# Nanobody edits against a bacterial DUF86 domain-containing protein

Target sequence: MQHDDNVYIGHMLETARKAVDRVAGKSRALYDAEEDLRIVLAHWVQIIGEAASKVSEVTRLRYPAIPWRRIVGMRHRIVHDYMNIDADILWQVVTESLPELIVLLDVPSADKDTP

Starting nanobody (VHH), numbered sequentially along the chain: EVQLQASGGGLVQAGGSLRLSCAASGRTSRINAMAWFRQAPGKEREFVTAIDLDLDITSYTDSVKGRFTISRDNAKNTVYLEMNSLKPEDTAVYYCATGYRVSLFHPDKASEYDYWGQGTQVTVSS

Computed backbone of the complex, before any changes:
């Protein structure tokens, strides 16, 4: 427990926040023009999936609204053949899925403070 | 552009079984999920089940869990809905749907799906 799921949850949350922040205020046209941005975002999505894969089943049950298997596997929707990035799926993940993931992960740990 | 052809509906007695098929044609290499929705007369369209074509993960609405099974063929162009232990409440037009950008979080929302079949009627008599 200590060494542990909270570290992996923290990595998911921090990395998701970085990705969302990096596209904040950008139009789709600017996103389409910036290949380096898409490469960095795809890498961060992969990190989120790897961190999610290390979260234990017990902790996953505390977050039933998170589609854990899909989060772990989401890179496969983005990178299909020969490391080609699907810019449409990546855009949807970063602008829609990751903000929702952040909301669901940003739950205070209340078990110590509740009598 | 994707075209969907749903088939397999019909009339069946309560407790019976049916198998629906949905065949996709056209630009199918980039679709990422396929789903079944249903609409009973006078009711809103509701989600039944979906399969994620990249991850092979299935989702079901609660009322059909354990009775309905979604599957696909190896050609990836056709999905099936095996419907067992049918109830009169399952009576509806069943629509298959697909899209290129179906959400990781909300495969149950109709707005996620860009292409729809014409539907096939399922009627379950008591």
């Amino acid at each position: 427990m200590q060494h542990d799921d909270n570290v992996y949850i923290g990595h998911m949350l921090e990395t998701a926040r970085k990705a969302v922040d990096r596209v904040a205020g950008k139009s789709r046209a600017l996103y389409d023009a910036e290949e380096d941005l898409r490469i960095v975002l795809a890498h961060w999505v992969q990190i989120i999936g790897e961190a999610a894969s290390k979260v234990s089943e017990v902790t996953r049950l505390r977050y039933p609204a998170i589609p854990w298997r899909r989060i772990v596997g989401m890179r496969h929707r983005i990178v299909h053949d020969y490391m080609n990035i699907d810019a449409d799926i990546l855009w949807q993940v970063v602008t829609e899925s990751l903000p929702e993931l952040i909301v669901l992960l940003d739950v205070p740990s209340a078990d110590k403070d509740t009598p | 552009e994707v075209q969907l052809q749903a088939s397999g509906g019909g009339l069946v007695q309560a407790g019976g079984s049916l198998r629906l098929s949905c065949a996709a044609s056209g630009r199918t290499s980039r679709i990422n999920a396929m789903a079944w929705f249903r609409q009973a007369p006078g009711k809103e369209r509701e989600f039944v089940t979906a399969i994620d074509l990249d991850l092979d993960i299935t989702s079901y609405t609660d009322s059909v869990k354990g009775r309905f099974t979604i599957s696909r063929d190896n050609a990836k162009n056709t999905v099936y809905l095996e419907m067992n232990s049918l109830k009169p409440e399952d009576t509806a037009v069943y629509y298959c749907a697909t899209g290129y950008r179906v959400s990781l979080f909300h495969p149950d929302k109709a707005s996620e799906y860009d292409y729809w079949g014409q539907g096939t009627q399922v009627t379950v008599s008591s």

All structures, and every judgment of whether an edit raised, lowered or preserved binding, were computed rather than measured.

## Trial 1

Here p.Asp54Leu in CDR2 and p.Arg101Ile in CDR3 were examined. Predicted binding was enhanced, and the pair became the parent.

Asp54 had rested against target Arg77; Leu54 covered target His76 as well, plausibly because leucine suits a histidine ring and the hydrocarbon stem of arginine. Arg101 had contacted target Asp88 and Gln92, whereas Ile101 made a backbone hydrogen bond to Arg77. Binder Tyr100 and Val102 also settled against target Ile89. Neither edit could be credited alone.

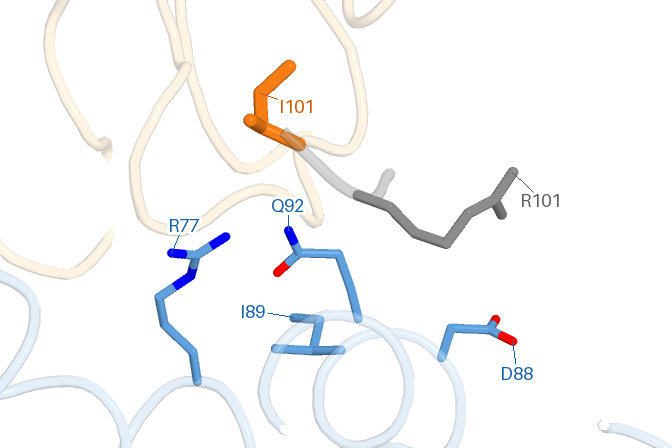
Binder p.Arg101Ile with target Arg77, Asp88, Ile89 and Gln92, showing the old side chain in gray, the new in orange and the target's residues in blue. Only one of the repeated predictions is pictured each time, with dashes for its possible hydrogen bonds; the text follows the consensus of the predictions, so the two can differ.

## Trial 2

When p.Leu54Val, p.Phe105Tyr and p.His106Glu were introduced, the predicted complex was far weaker, with no reliable binding geometry.

In the parent, CDR3 Phe105 lay among target Pro67, Ser97, Glu100, Leu101 and Leu104, and His106 hydrogen-bonded to Glu100. Tyrosine may have pushed a hydroxyl into that largely nonpolar site, while glutamate would face a like charge. Valine also shortened the side chain covering target His76 and Arg77.

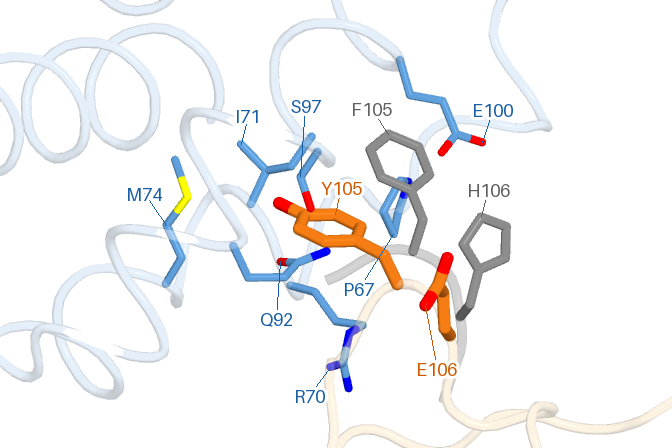
Binder p.Phe105Tyr and p.His106Glu, overlaid on the parent's pose, near target Pro67, Ile71, Ser97 and Glu100.

## Trial 3

p.Tyr100Phe and p.His106Arg in the binder's CDR3: likely a far poorer binder than the parent.

The variant could not be placed with confidence. Phenylalanine lacked the hydroxyl for Tyr100's hydrogen bond to target Asp86. Arginine should complement target Glu100 in charge, but may have been too long to replace histidine there. The two effects could not be separated.

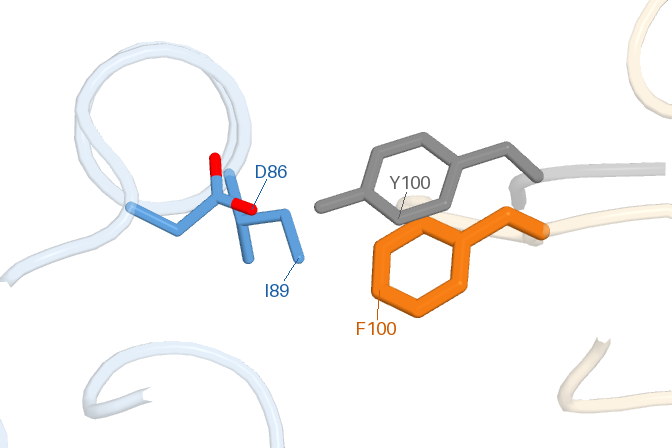
Binder p.Tyr100Phe with target Asp86 and Ile89.

## Trial 4

Here p.Leu55Phe and p.Asp56Met in CDR2 were examined. Predicted binding was greatly diminished, and no convincing complex formed.

Leu55 had sat against target Gly73 and His76, while Asp56 only grazed target Arg69. Glycine lets a neighbor approach the helix backbone closely, so a rigid ring may have fitted poorly. The loss of aspartate's charge could also have mattered.

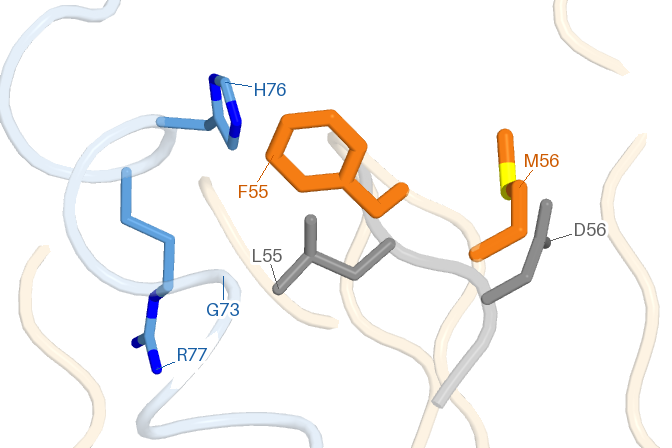
Binder p.Leu55Phe and p.Asp56Met near target Gly73, His76 and Arg77.

## Trial 5

When p.Ile101Leu and p.Leu104Ile were introduced into CDR3, the predicted complex was about as tight as before, and the parent was kept.

Leu101 exchanged the backbone bond to target Arg77 for one to Gln92 and lay against Asp88 and Ile89. Ile104 kept target Arg70 and Met74, trading Ser97 for Ile71 and Arg77. Binder Arg30 gained salt bridges, while Val102 lost packing. These swaps preserved size and hydrophobicity, and apparently just redistributed contacts.

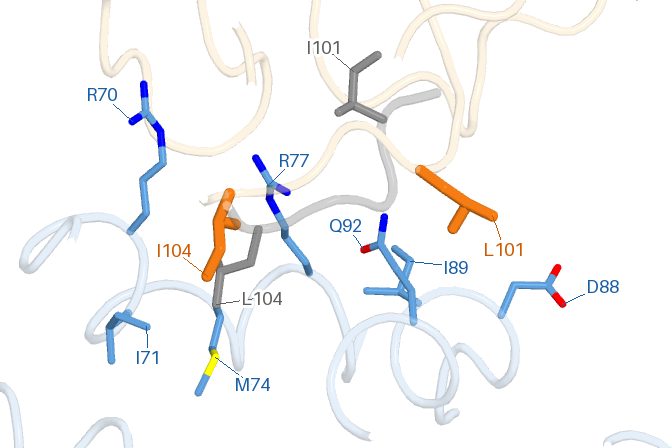
Binder p.Leu104Ile and p.Ile101Leu with target Arg70, Ile71, Met74, Arg77, Asp88, Ile89 and Gln92.

## Trial 6

p.Asn32Trp, p.Leu104Arg and p.Phe105Tyr in the binder: likely a much poorer binder than the parent.

No dependable pose emerged. Binder Leu104 had nestled against target Arg70, Met74 and Ser97, where another positive charge would probably be unwelcome. Tryptophan added bulk in CDR1, where Asn32 had only brushed target Arg77 and Ile89, and tyrosine again altered the ring at 105.

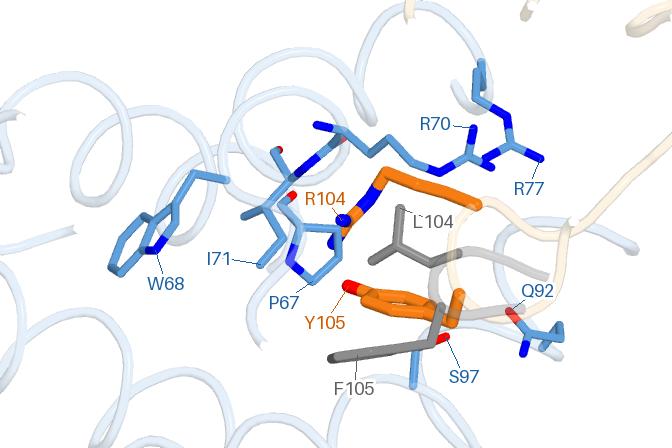
Binder p.Leu104Arg and p.Phe105Tyr, overlaid on the parent's pose, near target Pro67, Arg70, Ile71 and Ser97.

## Trial 7

Here p.Tyr100Lys and p.Lys109Arg in CDR3 were examined. Predicted binding was enhanced, and this variant became the parent.

Lys100 gave up tyrosine's hydrogen bond to target Asp86 and only skimmed Ile89. Position 109 made no lasting contact before or after. The contacts did not explain the gain, although lysine might suit the nearby acidic surface. That hydrogen bond appeared dispensable, casting suspicion on p.His106Arg in trial 3.

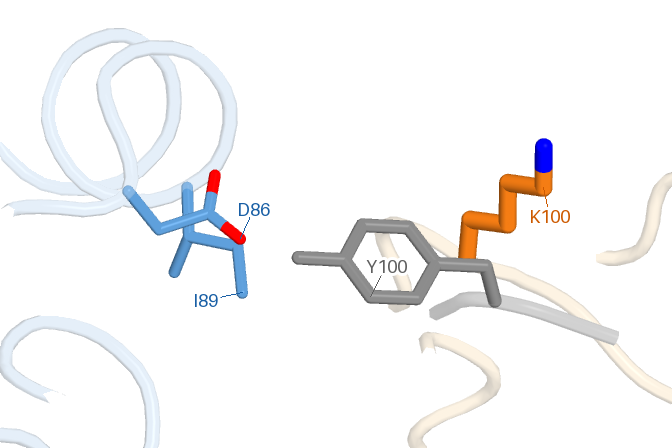
Binder p.Tyr100Lys with target Asp86 and Ile89.

## Trial 8

When p.Asp52Trp and p.Ile101Phe were introduced, the predicted complex was far weaker and its arrangement uncertain.

CDR2 Asp52 had formed a salt bridge with target Arg77, which bulky, neutral tryptophan could not reproduce. Ile101 had no persistent target contact in this parent, so the lost charge pair was the more obvious suspect, though not an isolated one.

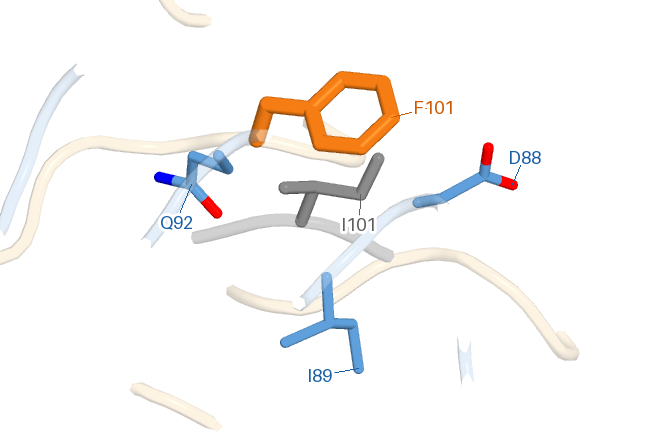
Binder p.Ile101Phe with target Asp88, Ile89 and Gln92.

## Trial 9

p.Leu54Asp and p.Ile101Phe in the binder: likely a poorer binder than the parent.

Restoring Asp54 kept contact with target Arg77, without a salt bridge, but gave up His76. Phe101 reached target Asp88 and Ile89, with a backbone bond to Gln92, and binder Leu55 and Phe105 gained packing. The added contacts brought no net benefit. The result was consistent with a preference for leucine at 54, but phenylalanine could equally have been responsible.

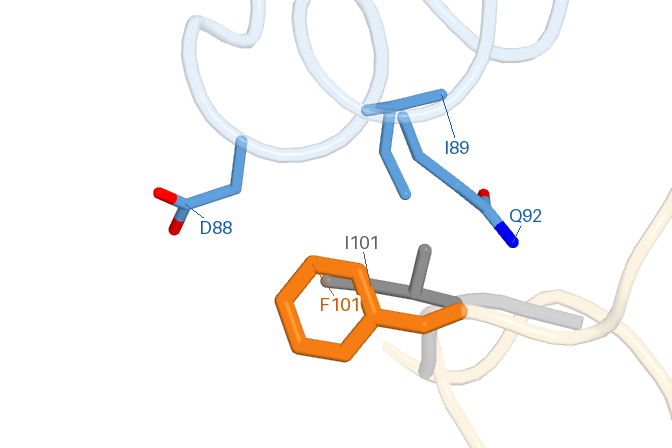
Binder p.Ile101Phe with target Asp88, Ile89 and Gln92.

## Trial 10

Here p.Ala33Val in CDR1 and p.Ile101Phe in CDR3 were examined. Predicted binding was diminished.

Ala33 had made no stable contact, and Val33 just reached target Arg77. Phe101 again met target Asp88, Ile89 and Gln92. Every variant carrying it had fallen behind, suggesting that an aromatic ring was unhelpful here, although the contacts did not show why.

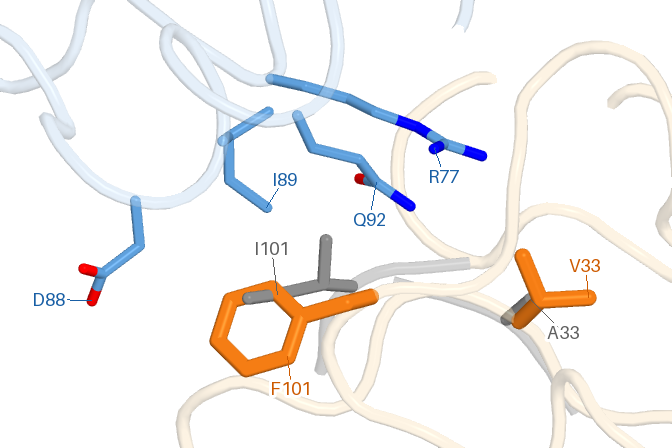
Binder p.Ile101Phe and p.Ala33Val with target Arg77, Asp88, Ile89 and Gln92.

## Trial 11

When p.Leu54Ser, p.Ser59Val and p.Phe105Ser were introduced, the predicted complex was much weaker, with no credible docking.

The small, polar serines removed the hydrophobic cover over target His76 and Arg77 and the ring beside target Pro67, Leu101 and Leu104. Valine in CDR2 could not keep Ser59's side-chain hydrogen bonding to target Arg70. Stripping both packing sites probably mattered most.

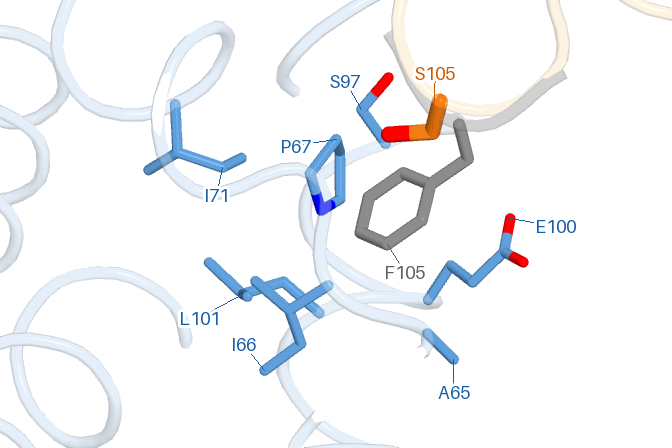
Binder p.Phe105Ser, overlaid on the parent's pose, near target Pro67, Ile71, Ser97, Glu100 and Leu101.

## Trial 12

p.Arg30Tyr and p.Ile101Ser in the binder: likely a poorer binder than the parent.

CDR1 Arg30 had formed a salt bridge with target Asp86, whereas Tyr30 held no contact. Ser101 touched target Gln92 but offered little nonpolar surface. Binder Glu112 also came close to target Glu96. The lost bridge and this like-charge approach may have outweighed the contacts gained by binder Leu104 and Phe105.

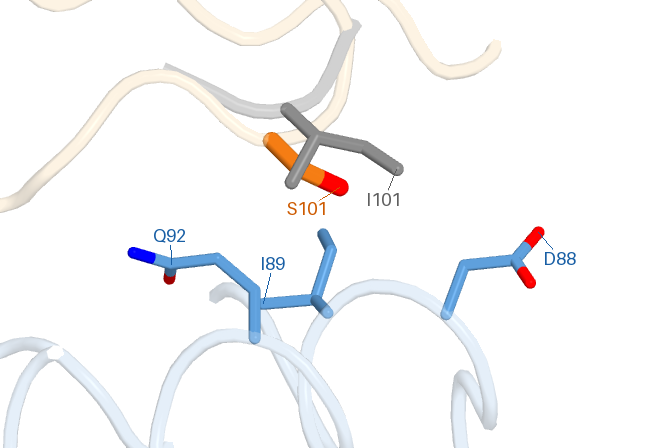
Binder p.Ile101Ser with target Asp88, Ile89 and Gln92.

## Trial 13

Here p.Asn32Glu, p.Asp52Trp and p.Leu53Trp were examined. Predicted binding was sharply diminished.

Glu32 gained a salt bridge to target Arg77, but Trp52 lost the existing one and leaned on target Arg70. Position 53 stayed clear of the target. Binder Leu54 slipped off Arg77, and Ser59 lost its bond to Arg70. The tryptophans probably disturbed CDR2 more than the new charge pair could offset.

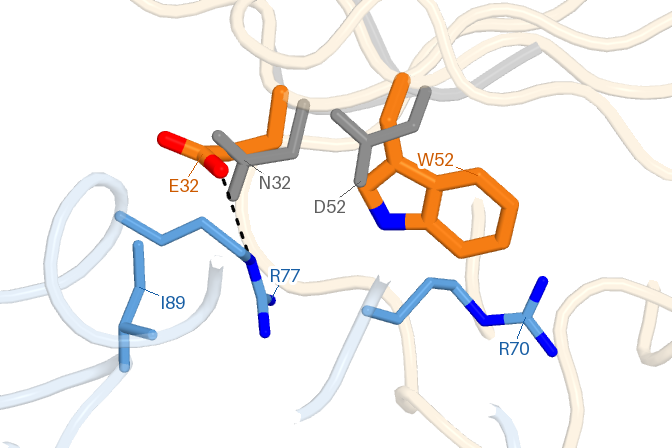
Binder p.Asn32Glu and p.Asp52Trp with target Arg70, Arg77 and Ile89.

## Trial 14

When p.Arg30Lys and p.Leu55Val were introduced, the predicted complex was weaker.

Lys30 kept the positive charge but not the salt bridge to target Asp86, perhaps for lack of arginine's reach. Val55 contacted target His76 instead of Gly73, while binder Leu54 lost His76 and Ser59 lost Arg70. New backbone bonds from CDR3 to target Arg70 apparently did not compensate.

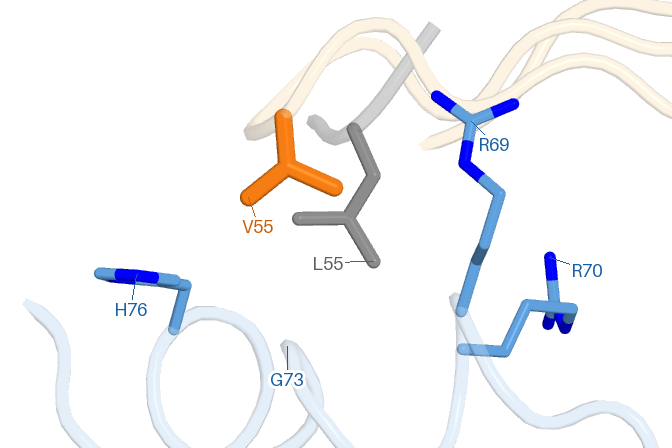
Binder p.Leu55Val with target Arg69, Arg70, Gly73 and His76.

## Trial 15

p.Ser103Trp and p.Phe105Tyr in the binder's CDR3: likely a far poorer binder than the parent.

No trustworthy pose was found. Ser103 had lightly touched target Gln92 and Ser97, and tryptophan may have been too large for that position. Tyr105 had accompanied a large drop each time it appeared, though always alongside other edits.

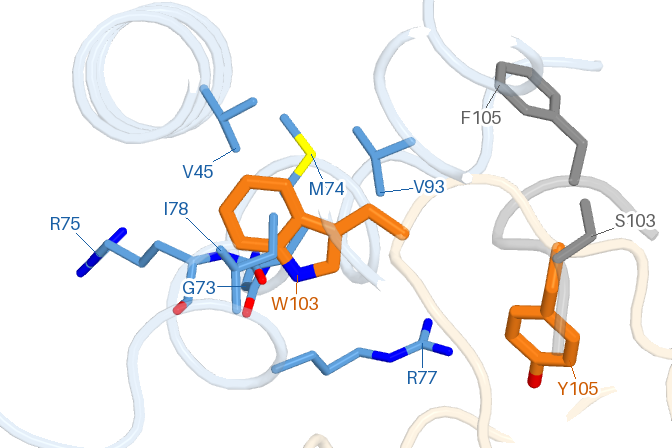
Binder p.Ser103Trp and p.Phe105Tyr, overlaid on the parent's pose, near target Gly73, Met74, Arg77, Ile78 and Val93.

## Trial 16

Here p.Arg30Gly and p.Asp52Arg were examined. Predicted binding was greatly diminished, and the binder's placement was unresolved.

Glycine removed the side chain that paired with target Asp86. Arg52 replaced the partner of target Arg77 with a like charge, close to target Arg70 as well. Repulsion was a plausible cause, in keeping with the poor showing of every variant lacking Asp52.

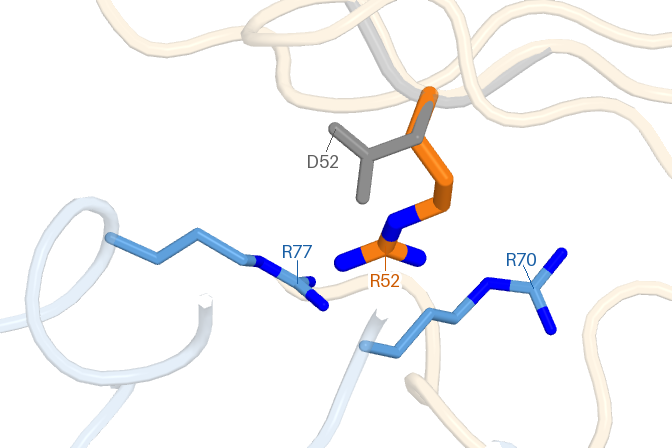
Binder p.Asp52Arg, overlaid on the parent's pose, near target Arg70 and Arg77.

## Trial 17

When p.Asn32Asp, p.Ala33Val and p.Gly99Ala were introduced, the predicted complex was tighter, and the edits were kept.

Asp32 turned a glancing contact into a salt bridge with target Arg77. Unlike in trial 13, Asp52 was retained, and it now bridged to target Arg70 too. Val33 grazed Arg70, and CDR3 position 99 remained out of contact. Binder Ile101 packed against target Ile89, and Ser103 gained a backbone bond to Arg70 as Ser59 lost its own hydrogen bond. Better charge pairing was a reasonable explanation, though no edit was isolated.

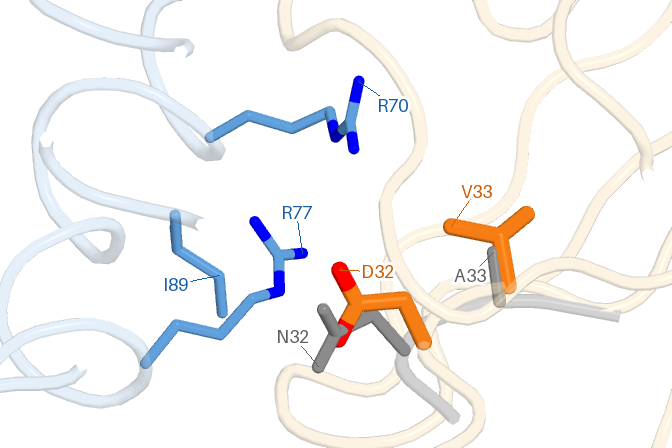
Binder p.Asn32Asp and p.Ala33Val with target Arg70, Arg77 and Ile89.

## The final design and the target's preferences

The trial 17 variant was the best overall, carrying p.Asn32Asp, p.Ala33Val, p.Asp54Leu, p.Gly99Ala, p.Tyr100Lys, p.Arg101Ile and p.Lys109Arg. It was predicted to bind far better than the start, with moderate confidence in its modelled interface.

Final sequence: EVQLQASGGGLVQAGGSLRLSCAASGRTSRIDVMAWFRQAPGKEREFVTAIDLLLDITSYTDSVKGRFTISRDNAKNTVYLEMNSLKPEDTAVYYCATAKIVSLFHPDRASEYDYWGQGTQVTVSS

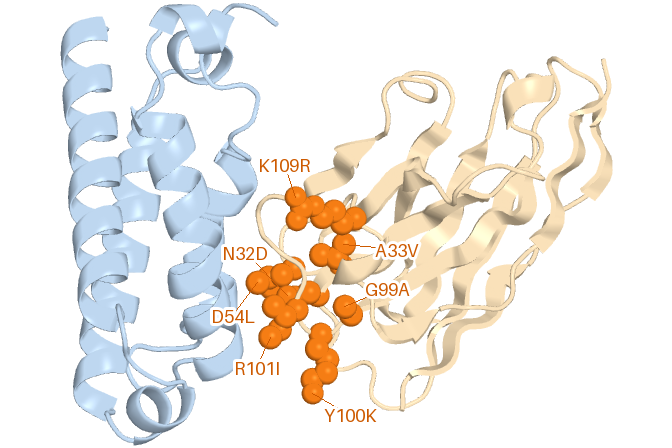
The final complex, with the target in pale blue, the binder in pale orange and side chains differing from the start as orange spheres.

The predictions favored acidic side chains facing the target's helical Arg70 and Arg77, supplied by binder Asp52 and Asp32. Around them, they favored medium-sized aliphatic residues: Leu54 on target His76 and Arg77, Leu55 on Gly73, Ile57 on Arg69 and Arg70, and Ile101 on Asp88, Ile89 and Gln92.

In CDR3, the preferred designs kept Leu104 against target Arg70 and Met74, Phe105 against target Pro67, Leu101 and Leu104, and His106 bonded to target Glu100. Leucine at 101 with isoleucine at 104 was tolerated. Arg30 seemed worth keeping, although its salt bridge was absent from the final model.

Because edits came in groups, the cautions were inferences. The predictions disfavored bulk or positive charge at binder position 52, arginine at 104, polar replacements at 105, charged replacements at 106, and large rings at 32, 55, 101 and 103.